The target is a lipocalin family protein from Edaphocola.

Target sequence: MNRMKMMTVACALLLSSCGGTDTEDADTIEIPVEHKAVVTPELLMGDWVEPNPIDADELQGIELLKDGKAKSINMETLQYANWYITEGKLALVVKSIGIHTSSIDTLIYTVERLTDKEMILKDRDVTISYTKQ

Starting antibody Fv: VH: EVQLVESGGGLVQPGGSLRLSCAASGFTLGFYPMHWVRQAPGKGLEWVASIVASAGSTYYADSVKGRFTISADTSKNTAYLQMNSLRAEDTAVYYCARFESNKTSYWGQGTLVTVSS VL: DIQMTQSPSSLSASVGDRVTITCRASQRLGDDSYLAWYQQKPGKAPKLLIYSYDELGSGVPSRFSGSRSGTDFTLTISSLQPEDFATYYCQQSDVHTPSTFGQGTKVEIK

Backbone model:
């Protein structure tokens, strides 16, 4: 049935050297990567920046303002307008400006991490890491 | 503490109008979608309308489109449901709700609307 | 428009029984979809039990669990308690589509 070319090692990564004991170590592997951040407007509001992916000397990002308003930081083709919290996720209303058209979309991100200085957003395989100014 | 308090329910004749209010406290209404859900006596829950105040987006159930209008006044932290052309089948307890956030949903106590001759 | 069909419409069970309630979506839910389960007692507002298919709401006992198989969603009460007498509703919501509730399931304790 299975021609497994892939060895799935998802269960075996205990980051302390497990000492090779099979039963206790394998059963207790805890992968602490899934933090369900508490998402509040107070933590979200502020100026969030990342390096520009094309020019790392430039910063770009999002201002998350009171009353659910938003503004882009150093971005011309993505103009954020509004934000809100839905189902514990961050929703960003954005105008995408192309050469011949523009569109308005709502982007929905899982908030993987949120502190007073750091925000990590995820949508499927896209991850964006922001630092608060 | 987060609270939602509905008001404005009452007895009204068919064809009449009512305006419901949902006063929010403990959170800023503009940061979350707000919903009206109704429940006719002895019946199930029926979603009625939603608003995302910060984005200006509104959504309505087919059964109320053209008759009901959801709105918000963020300066008063209050959402509204204007109900026009009321019918007997609109008789229900109307709940204001903020759906799940941080493992919790918030619902008001409900306000009764009775549409009867 | 997504219809949520809930079954059974009512059931009676004894304290300690395992109870299963099913909610079926008329089509596949999108990746941005949200499915929740609520408990409602007479004269009270609904209370969140399960969100995001299988996550427990705040303060909800671990005897409640949710699961998904395709378009079928299941609420399970592993050992029914007297305080679990209530009506249960599933709810589908999507950031892009209106919210939809199932018709409800009344659970009676013998």
């Amino acid at each position: 049935m299975n021609r497994m070319k892939m060895m799935t090692v998802a269960c075996a990564l205990l980051l302390s050297s497990c000492g090779g004991t099979d039963t206790e170590d394998a059963d207790t592997i805890e992968i602490p990567v899934e933090h369900k951040a508490v998402v509040t407007p107070e933590l979200l509001m502020g100026d969030w920046v990342e390096p520009n992916p094309i020019d790392a000397d430039e910063l770009q990002g999002i201002e998350l303002l009171k009353d659910g308003k938003a503004k882009s930081i150093n971005m011309e083709t993505l103009q954020y307008a509004n934000w809100y919290i839905t189902e514990g996720k961050l929703a960003l209303v954005v105008k995408s400006i192309g050469i011949h058209t523009s569109s308005i979309d709502t982007l929905i991100y899982t908030v993987e991490r949120l502190t007073d200085k750091e925000m990590i957003l995820k949508d499927r395989d896209v991850t964006i890491s922001y630092t608060k100014q | 503490e987060v609270q939602l308090v509905e008001s404005g329910g009452g007895l009204v004749q068919p064809g009449g109008s009512l305006r419901l209010s949902c006063a929010a406290s403990g959170f800023t209404l503009g940061f979350y979608p707000m919903h009206w859900v109704r429940q006719a006596p002895g019946k199930g829950l029926e979603w009625v309308a939603s608003i995302v105040a910060s984005a200006g987006s509104t959504y309505y159930a087919d059964s109320v489109k053209g008759r009901f209008t959801i709105s918000a006044d963020t300066s008063k932290n209050t959402a509204y449901l204007q109900m026009n052309s009321l019918r007997a089948e609109d008789t229900a307890v109307y709940y204001c709700a903020r759906f799940e956030s941080n493992k919790t949903s918030y619902w008001g106590q409900g306000t009764l609307v009775t549409v009867s001759s | 428009d997504i219809q949520m069909t809930q079954s059974p419409s009512s059931l009676s069970a004894s304290v300690g029984d395992r109870v299963t309630i099913t909610c079926r979506a008329s089509q596949r839910l999108g990746d941005d979809s949200y499915l929740a389960w609520y408990q409602q007692k007479p004269g009270k507002a609904p209370k969140l039990l399960i969100y995001s298919y299988d996550e427990l709401g705040s303060g909800v006992p671990s005897r409640f669990s949710g699961s998904r198989s395709g378009t079928d969603f299941t609420l399970t009460i592993s050992s029914l308690q007297p305080e679990d007498f209530a009506t249960y509703y599933c709810q589908q919501s999507d950031v892009h589509t209106p919210s939809t509730f199932g018709q409800g399931t009344k659970v009676e304790i013998k």

Every structure and every change in binding described here comes from a computer prediction for that variant, with nothing measured in the laboratory.

## Mutant 1: light-chain D31Q

Light-chain Asp31 (numbering is sequential along each chain) lies in CDR-L1 and forms a salt bridge with target Arg124. With the swap D31Q, the modelled interface is essentially unchanged, so the starting design remains the running best. Glutamine lies against Arg124 and hydrogen-bonds to it, which may make up for the lost charge pair.

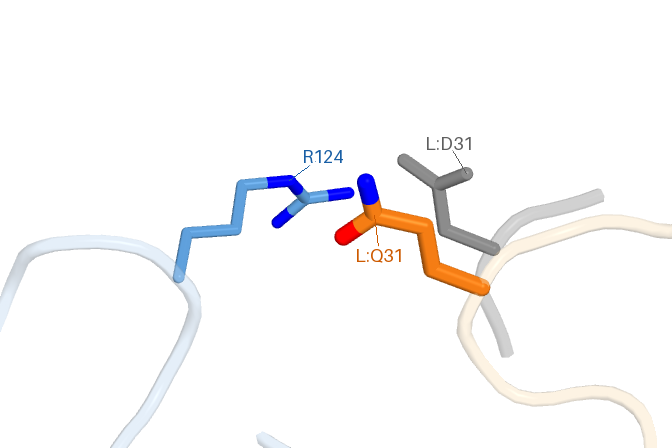
Light-chain D31Q beside target Arg124, with the old side chain gray, the new one orange and the target blue. Dashes in these pictures mark polar contacts in a single prediction; the text follows the consensus of the predictions, so the two can differ.

## Mutant 2: light-chain S93T

S93T adds a methyl group to light-chain Ser93, a CDR-L3 residue that only grazes target Glu87. The modelled interface holds level, and the swap is dropped. Threonine hydrogen-bonds to Glu87 and light-chain Val95 also reaches that residue, while heavy-chain Phe31 loses touch with target Met45.

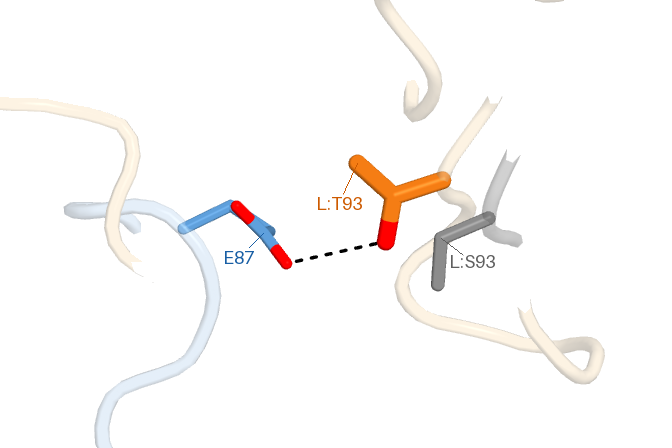
Light-chain S93T next to target Glu87.

## Mutant 3: heavy-chain F31Y, light-chain Y34T

Heavy-chain Phe31 in CDR-H1 nestles among target Pro41, Met45, Lys66, Asp67, Gly68 and Trp83, with a backbone-to-backbone hydrogen bond to Ile85. Light-chain Tyr34 in CDR-L1 rests against target Glu87. When F31Y and Y34T are combined, the modelled interface improves, giving a new running best.

Tyr31 gives up Met45 and Lys66 but keeps the other contacts and adds a hydrogen bond to the Asp67 backbone. The smaller Thr34 scarcely reaches Glu87. A ring anchored by its hydroxyl is a plausible reason for the gain, although either swap could contribute.

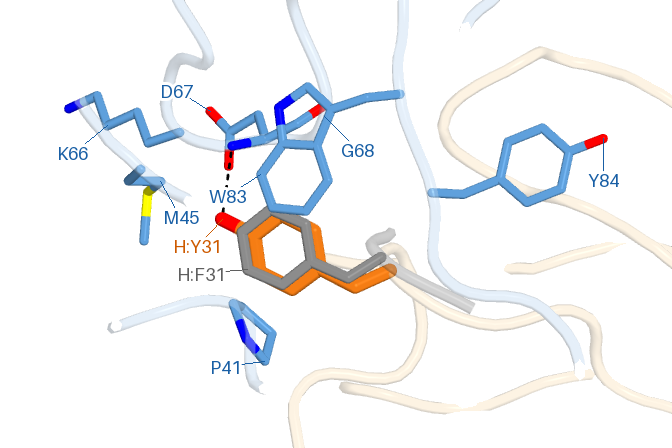
Heavy-chain F31Y among target Pro41, Met45, Asp67, Gly68 and Trp83.

## Mutant 4: heavy-chain Y31K and V52I

Y31K replaces the heavy-chain ring lying against target Pro41, Asp67, Gly68 and Trp83, while V52I enlarges a CDR-H2 valine touching target Tyr84. The modelled interface deteriorates sharply, and both are discarded. The antibody can no longer be placed reliably, so its new contacts are unknown. A flexible, charged lysine may be a poor substitute for a ring beside proline and tryptophan.

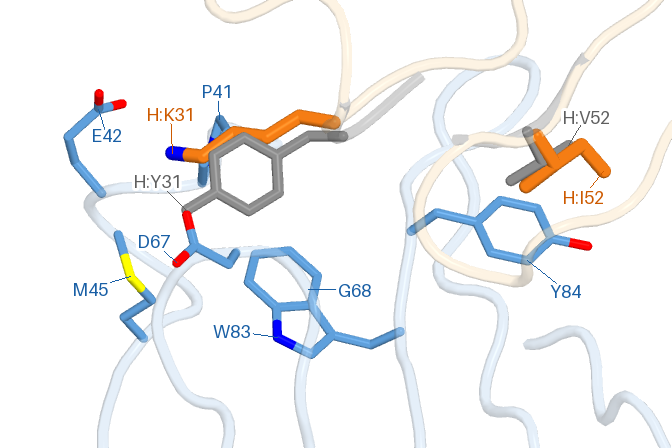
Heavy-chain Y31K and V52I laid onto the earlier design's pose, near target Pro41, Asp67, Trp83 and Tyr84.

## Mutant 5: heavy-chain L29I and E100Y

Heavy-chain Leu29 in CDR-H1 has no lasting contact with the target, and Glu100 in CDR-H3 just brushes target Glu87 and Gly88. L29I and E100Y leave the modelled interface about where it was, and neither is kept. Ile29 stays out of contact, while Tyr100 settles against Glu87 without evident benefit.

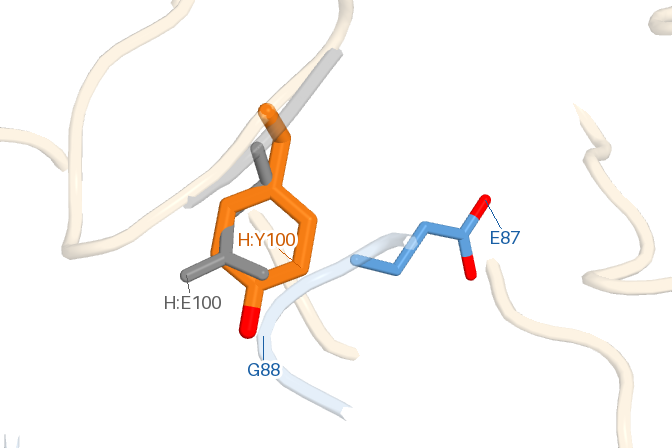
Heavy-chain E100Y beside target Glu87 and Gly88.

## Mutant 6: heavy-chain Y31D and S101L

Y31D puts an acid in place of the heavy-chain tyrosine bonded to target Asp67, and S101L enlarges a CDR-H3 serine that skims target Gly88. A large deterioration of the modelled interface follows, and the running best stands. The prediction settles on no dependable arrangement. Aspartate lacks the ring's surface and could repel Asp67, though the leucine may also interfere.

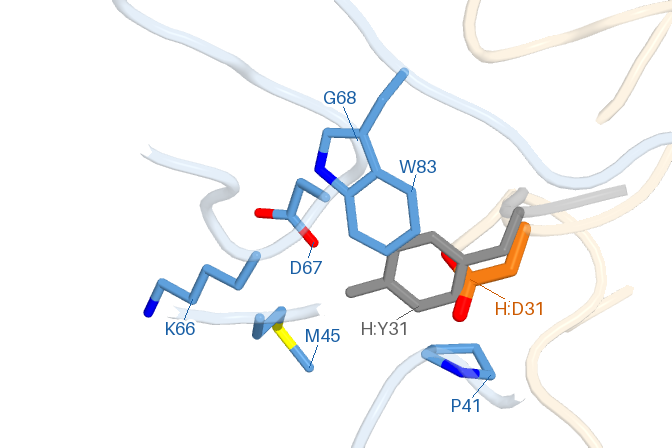
Heavy-chain Y31D laid onto the earlier design's pose, near target Pro41, Asp67, Gly68 and Trp83.

## Mutant 7: heavy-chain Y32I, light-chain E55P

Heavy-chain Tyr32 in CDR-H1 leans on target Pro41 and Ile85, whereas light-chain Glu55 in CDR-L2 makes no consistent contact. Under Y32I and E55P the modelled interface deteriorates severely, and the pair is dropped. The complex is too uncertain for contacts to explain why. Isoleucine may fail to span the two hydrophobic residues, or proline may distort its own loop.

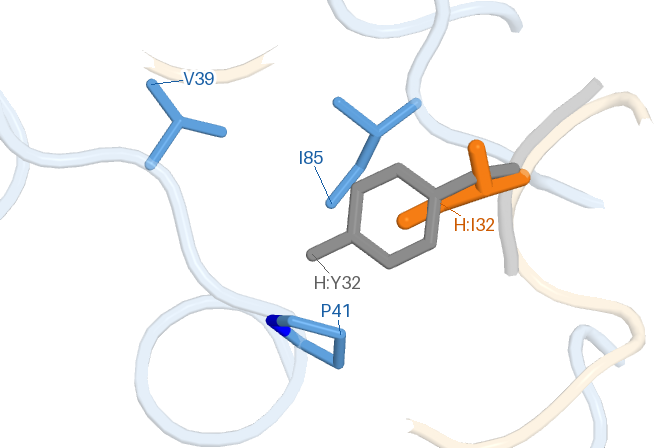
Heavy-chain Y32I with target Val39, Pro41 and Ile85.

## Mutant 8: light-chain S93T

S93T now returns in a running best where light-chain Ser93 already hydrogen-bonds to target Glu87. The modelled interface shows no real change, so serine stays. Threonine keeps the bond and adds some packing against Glu87, suggesting that either small hydroxyl side chain serves here.

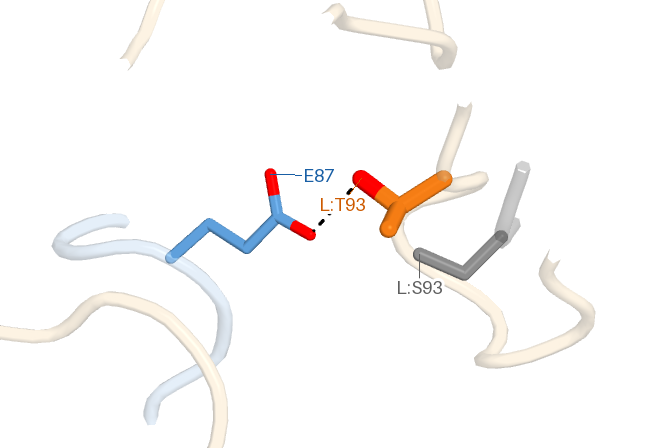
Light-chain S93T and target Glu87.

## Mutant 9: heavy-chain S54Y, light-chain H96R

Heavy-chain Ser54 in CDR-H2 touches target Gly68, hydrogen-bonds to the Trp83 backbone and uses its own backbone to bond to Asn82. Light-chain His96 in CDR-L3 lies against target Thr106. With S54Y and H96R, the modelled interface improves, and this mutant becomes the running best.

Tyr54 retains Gly68 and Asn82, trading the Trp83 bond for packing and a hydrogen bond with target Asp67. Arg96 bonds to the Thr106 backbone. Both longer side chains find new hydrogen-bonding partners, so either or both may account for the gain.

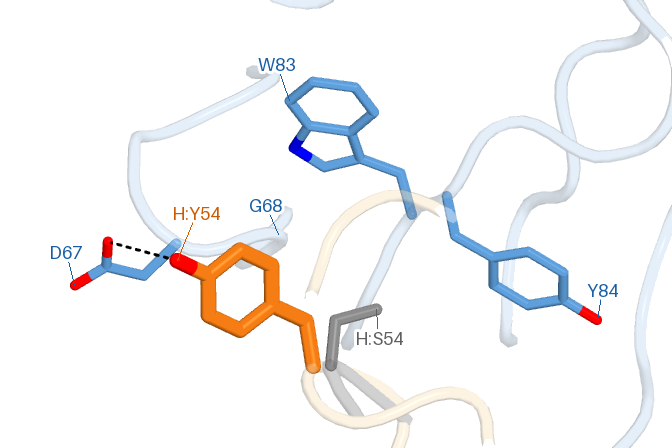
Heavy-chain S54Y near target Asp67, Gly68, Trp83 and Tyr84.

## Mutant 10: heavy-chain Y31H, light-chain T34E

Heavy-chain Y31H shrinks the ring that spans target Pro41, Asp67, Gly68 and Trp83, and light-chain T34E adds charge where threonine faintly contacts target Glu87. The modelled interface deteriorates greatly, and neither swap is retained.

The antibody shifts, and His31 loses Asp67 and Gly68. Glu34 forms a salt bridge with target Lys89 but also presses against the like-charged Glu87. That repulsion, the shorter ring or both probably outweigh the new bridge.

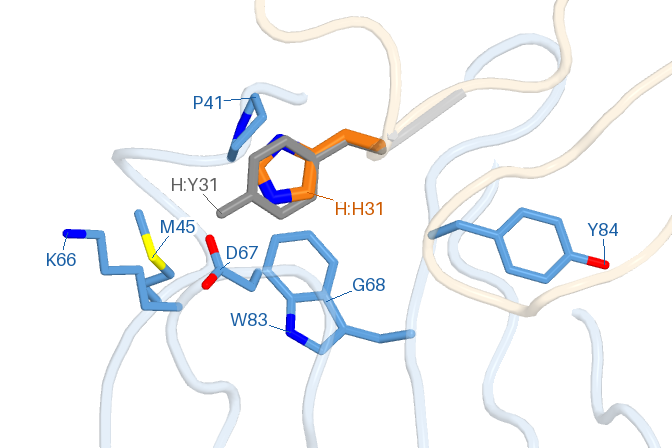
Heavy-chain Y31H among target Pro41, Asp67, Gly68 and Trp83.

## Mutant 11: heavy-chain Y31I and Y54S

Y31I and Y54S remove both heavy-chain tyrosines that contact target Asp67 and Gly68. The result is a steep deterioration of the modelled interface, so the tyrosines stay. Ser54 recovers its original contacts, and Ile31 holds target Pro41, Trp83 and the Ile85 backbone, while heavy-chain Tyr32 slips off Pro41. Neither new residue reaches Asp67, a likely part of the cost.

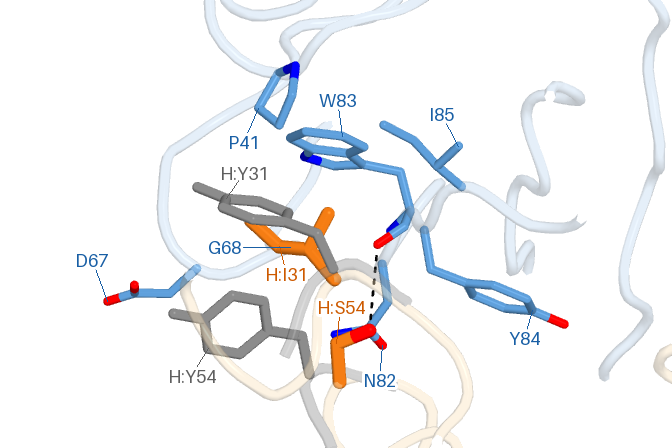
Heavy-chain Y31I and Y54S with target Pro41, Asp67, Gly68, Asn82, Trp83 and Ile85.

## Mutant 12: heavy-chain Y31M and Y54H

The same heavy-chain tyrosines, each hydrogen-bonded to target Asp67, now undergo Y31M and Y54H. The modelled interface deteriorates markedly, and the mutant is set aside.

Met31 keeps the old contacts apart from Asp67, and His54 bonds to that residue's backbone. Elsewhere, light-chain Asp32 comes close to the like-charged target Asp123. With so much preserved, the contacts only partly explain a loss this large.

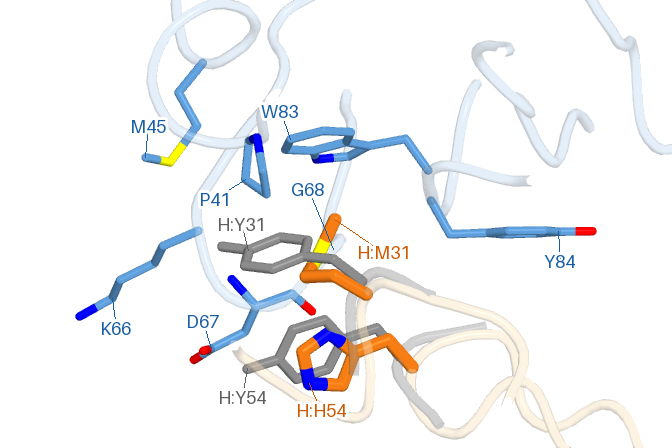
Heavy-chain Y31M and Y54H near target Pro41, Asp67, Gly68 and Trp83.

## Mutant 13: heavy-chain Y31G, light-chain T34N

Heavy-chain Y31G deletes the side chain that meets target Pro41, Asp67, Gly68 and Trp83, and light-chain T34N alters a marginal contact with target Glu87. Here the modelled interface deteriorates drastically, leaving the running best in place. No trustworthy placement emerges. Glycine presumably leaves the patch uncovered and loosens CDR-H1, although the asparagine's share is unknown.

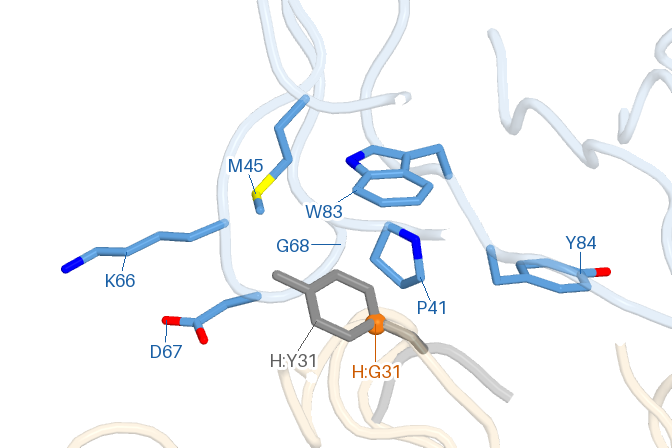
Heavy-chain Y31G with target Pro41, Asp67, Gly68 and Trp83.

## Mutant 14: heavy-chain Y31V, light-chain S93H

Heavy-chain Y31V puts a short, branched side chain where tyrosine stretches from target Pro41 to Asp67. Light-chain S93H replaces the serine bonded to target Glu87. The modelled interface deteriorates by a wide margin, and both swaps are dropped.

His93 still bonds to Glu87, but the antibody shifts and Val31 loses target Pro41 and Gly68. Heavy-chain Tyr32 and Pro33 part from target Pro41 and Tyr84 respectively, and heavy-chain Tyr54 loses its Asp67 bond. Less bulk at 31 or more at 93 may unseat these neighbors.

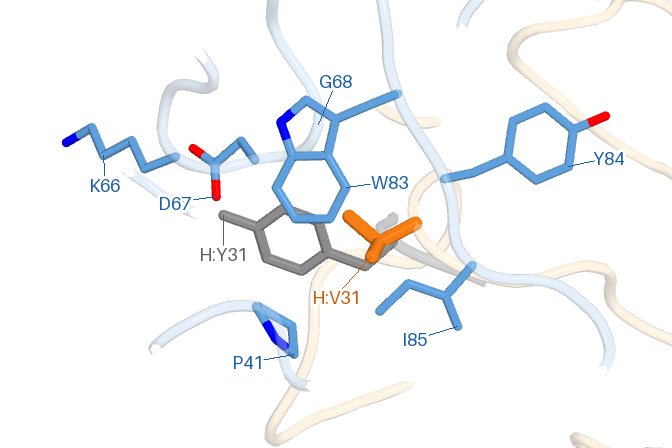
Heavy-chain Y31V among target Pro41, Asp67, Gly68, Trp83 and Ile85.

## Mutant 15: heavy-chain S101T

S101T adds a methyl group to heavy-chain Ser101, which has no stable target contact in the running best. The modelled interface improves, and the swap is carried forward.

Thr101 lightly brushes target Val39, Ile85, Glu87 and Gly88, and heavy-chain Glu100 gains a backbone-to-backbone hydrogen bond with Gly88. Made alone, this swap earns the credit. Its branched side chain may steady CDR-H3 in a shape that allows the new bond.

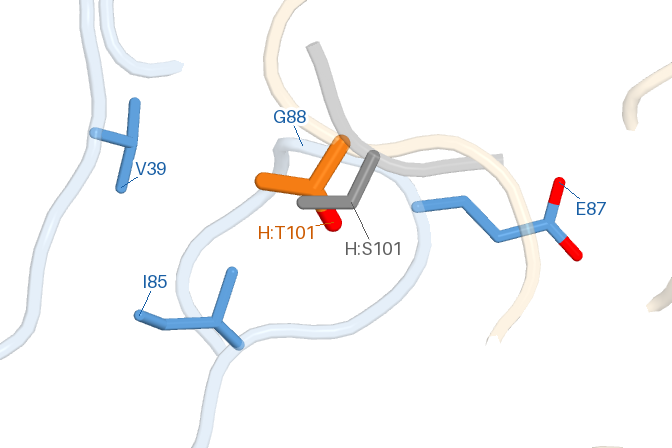
Heavy-chain S101T near target Val39, Ile85, Glu87 and Gly88.

## Mutant 16: light-chain D32A and S93R

D32A trims a light-chain CDR-L1 aspartate that grazes target Ile108, and S93R replaces the serine hydrogen-bonded to target Glu87. The modelled interface deteriorates heavily, and neither is kept. The antibody adopts a different orientation in which neither new residue holds a contact. Arginine may be too large here despite a charge that complements Glu87, though losing Asp32 could also matter.

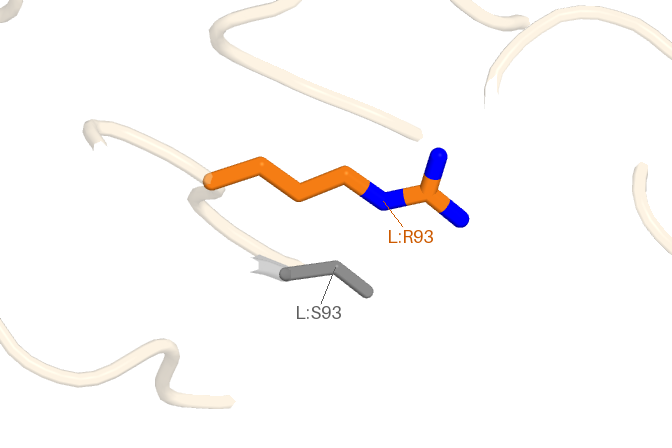
Light-chain S93R with the old binder laid onto the new pose and no target residue close enough to draw.

## The resulting design

The overall best is mutant 15, whose modelled interface is confidently predicted and greatly improved over the start. It carries heavy-chain F31Y, S54Y and S101T with light-chain Y34T and H96R.

Final sequence: VH: EVQLVESGGGLVQPGGSLRLSCAASGFTLGYYPMHWVRQAPGKGLEWVASIVAYAGSTYYADSVKGRFTISADTSKNTAYLQMNSLRAEDTAVYYCARFETNKTSYWGQGTLVTVSS VL: DIQMTQSPSSLSASVGDRVTITCRASQRLGDDSTLAWYQQKPGKAPKLLIYSYDELGSGVPSRFSGSRSGTDFTLTISSLQPEDFATYYCQQSDVRTPSTFGQGTKVEIK

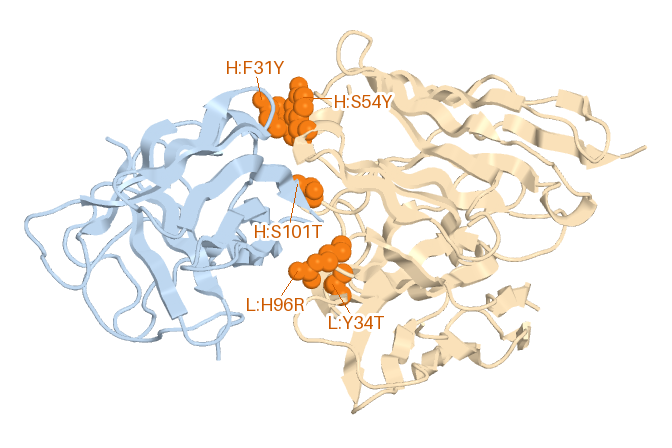
The whole final complex, with the target pale blue, the antibody pale orange and side chains that differ from the start as orange spheres.

The predictions favor an interface built on heavy-chain tyrosines. Tyr31 covers target Pro41 and Trp83 and joins Tyr54 in hydrogen-bonding to Asp67, while heavy-chain Tyr32 rests on target Pro41 and Ile85. Compact nonpolar residues at heavy-chain 33, 52 and 55 meet target Tyr84. In CDR-H3, threonine is favored at 101, with Phe99 against target Glu87 and with Glu100 and Asn102 bonding to the target backbone at Gly88 and Val39.

On the light chain, the favored contacts are mostly polar: aspartate or glutamine at 31 for target Arg124, serine or threonine at 93 for target Glu87, and arginine at 96, which in the final model bonds to target Thr106 and forms a salt bridge with Asp105. Light-chain Val95 adds a hydrophobic contact with target Ile108.

Above all, the predictions argue against giving up the six-membered aromatic ring at heavy-chain 31. Every mutant lacking it fares far worse, although each also carries a second swap. More tentatively, they disfavor removing heavy-chain Tyr32 or Tyr54, placing an acid at light-chain 34 beside target Glu87, and putting a bulky side chain at light-chain 93.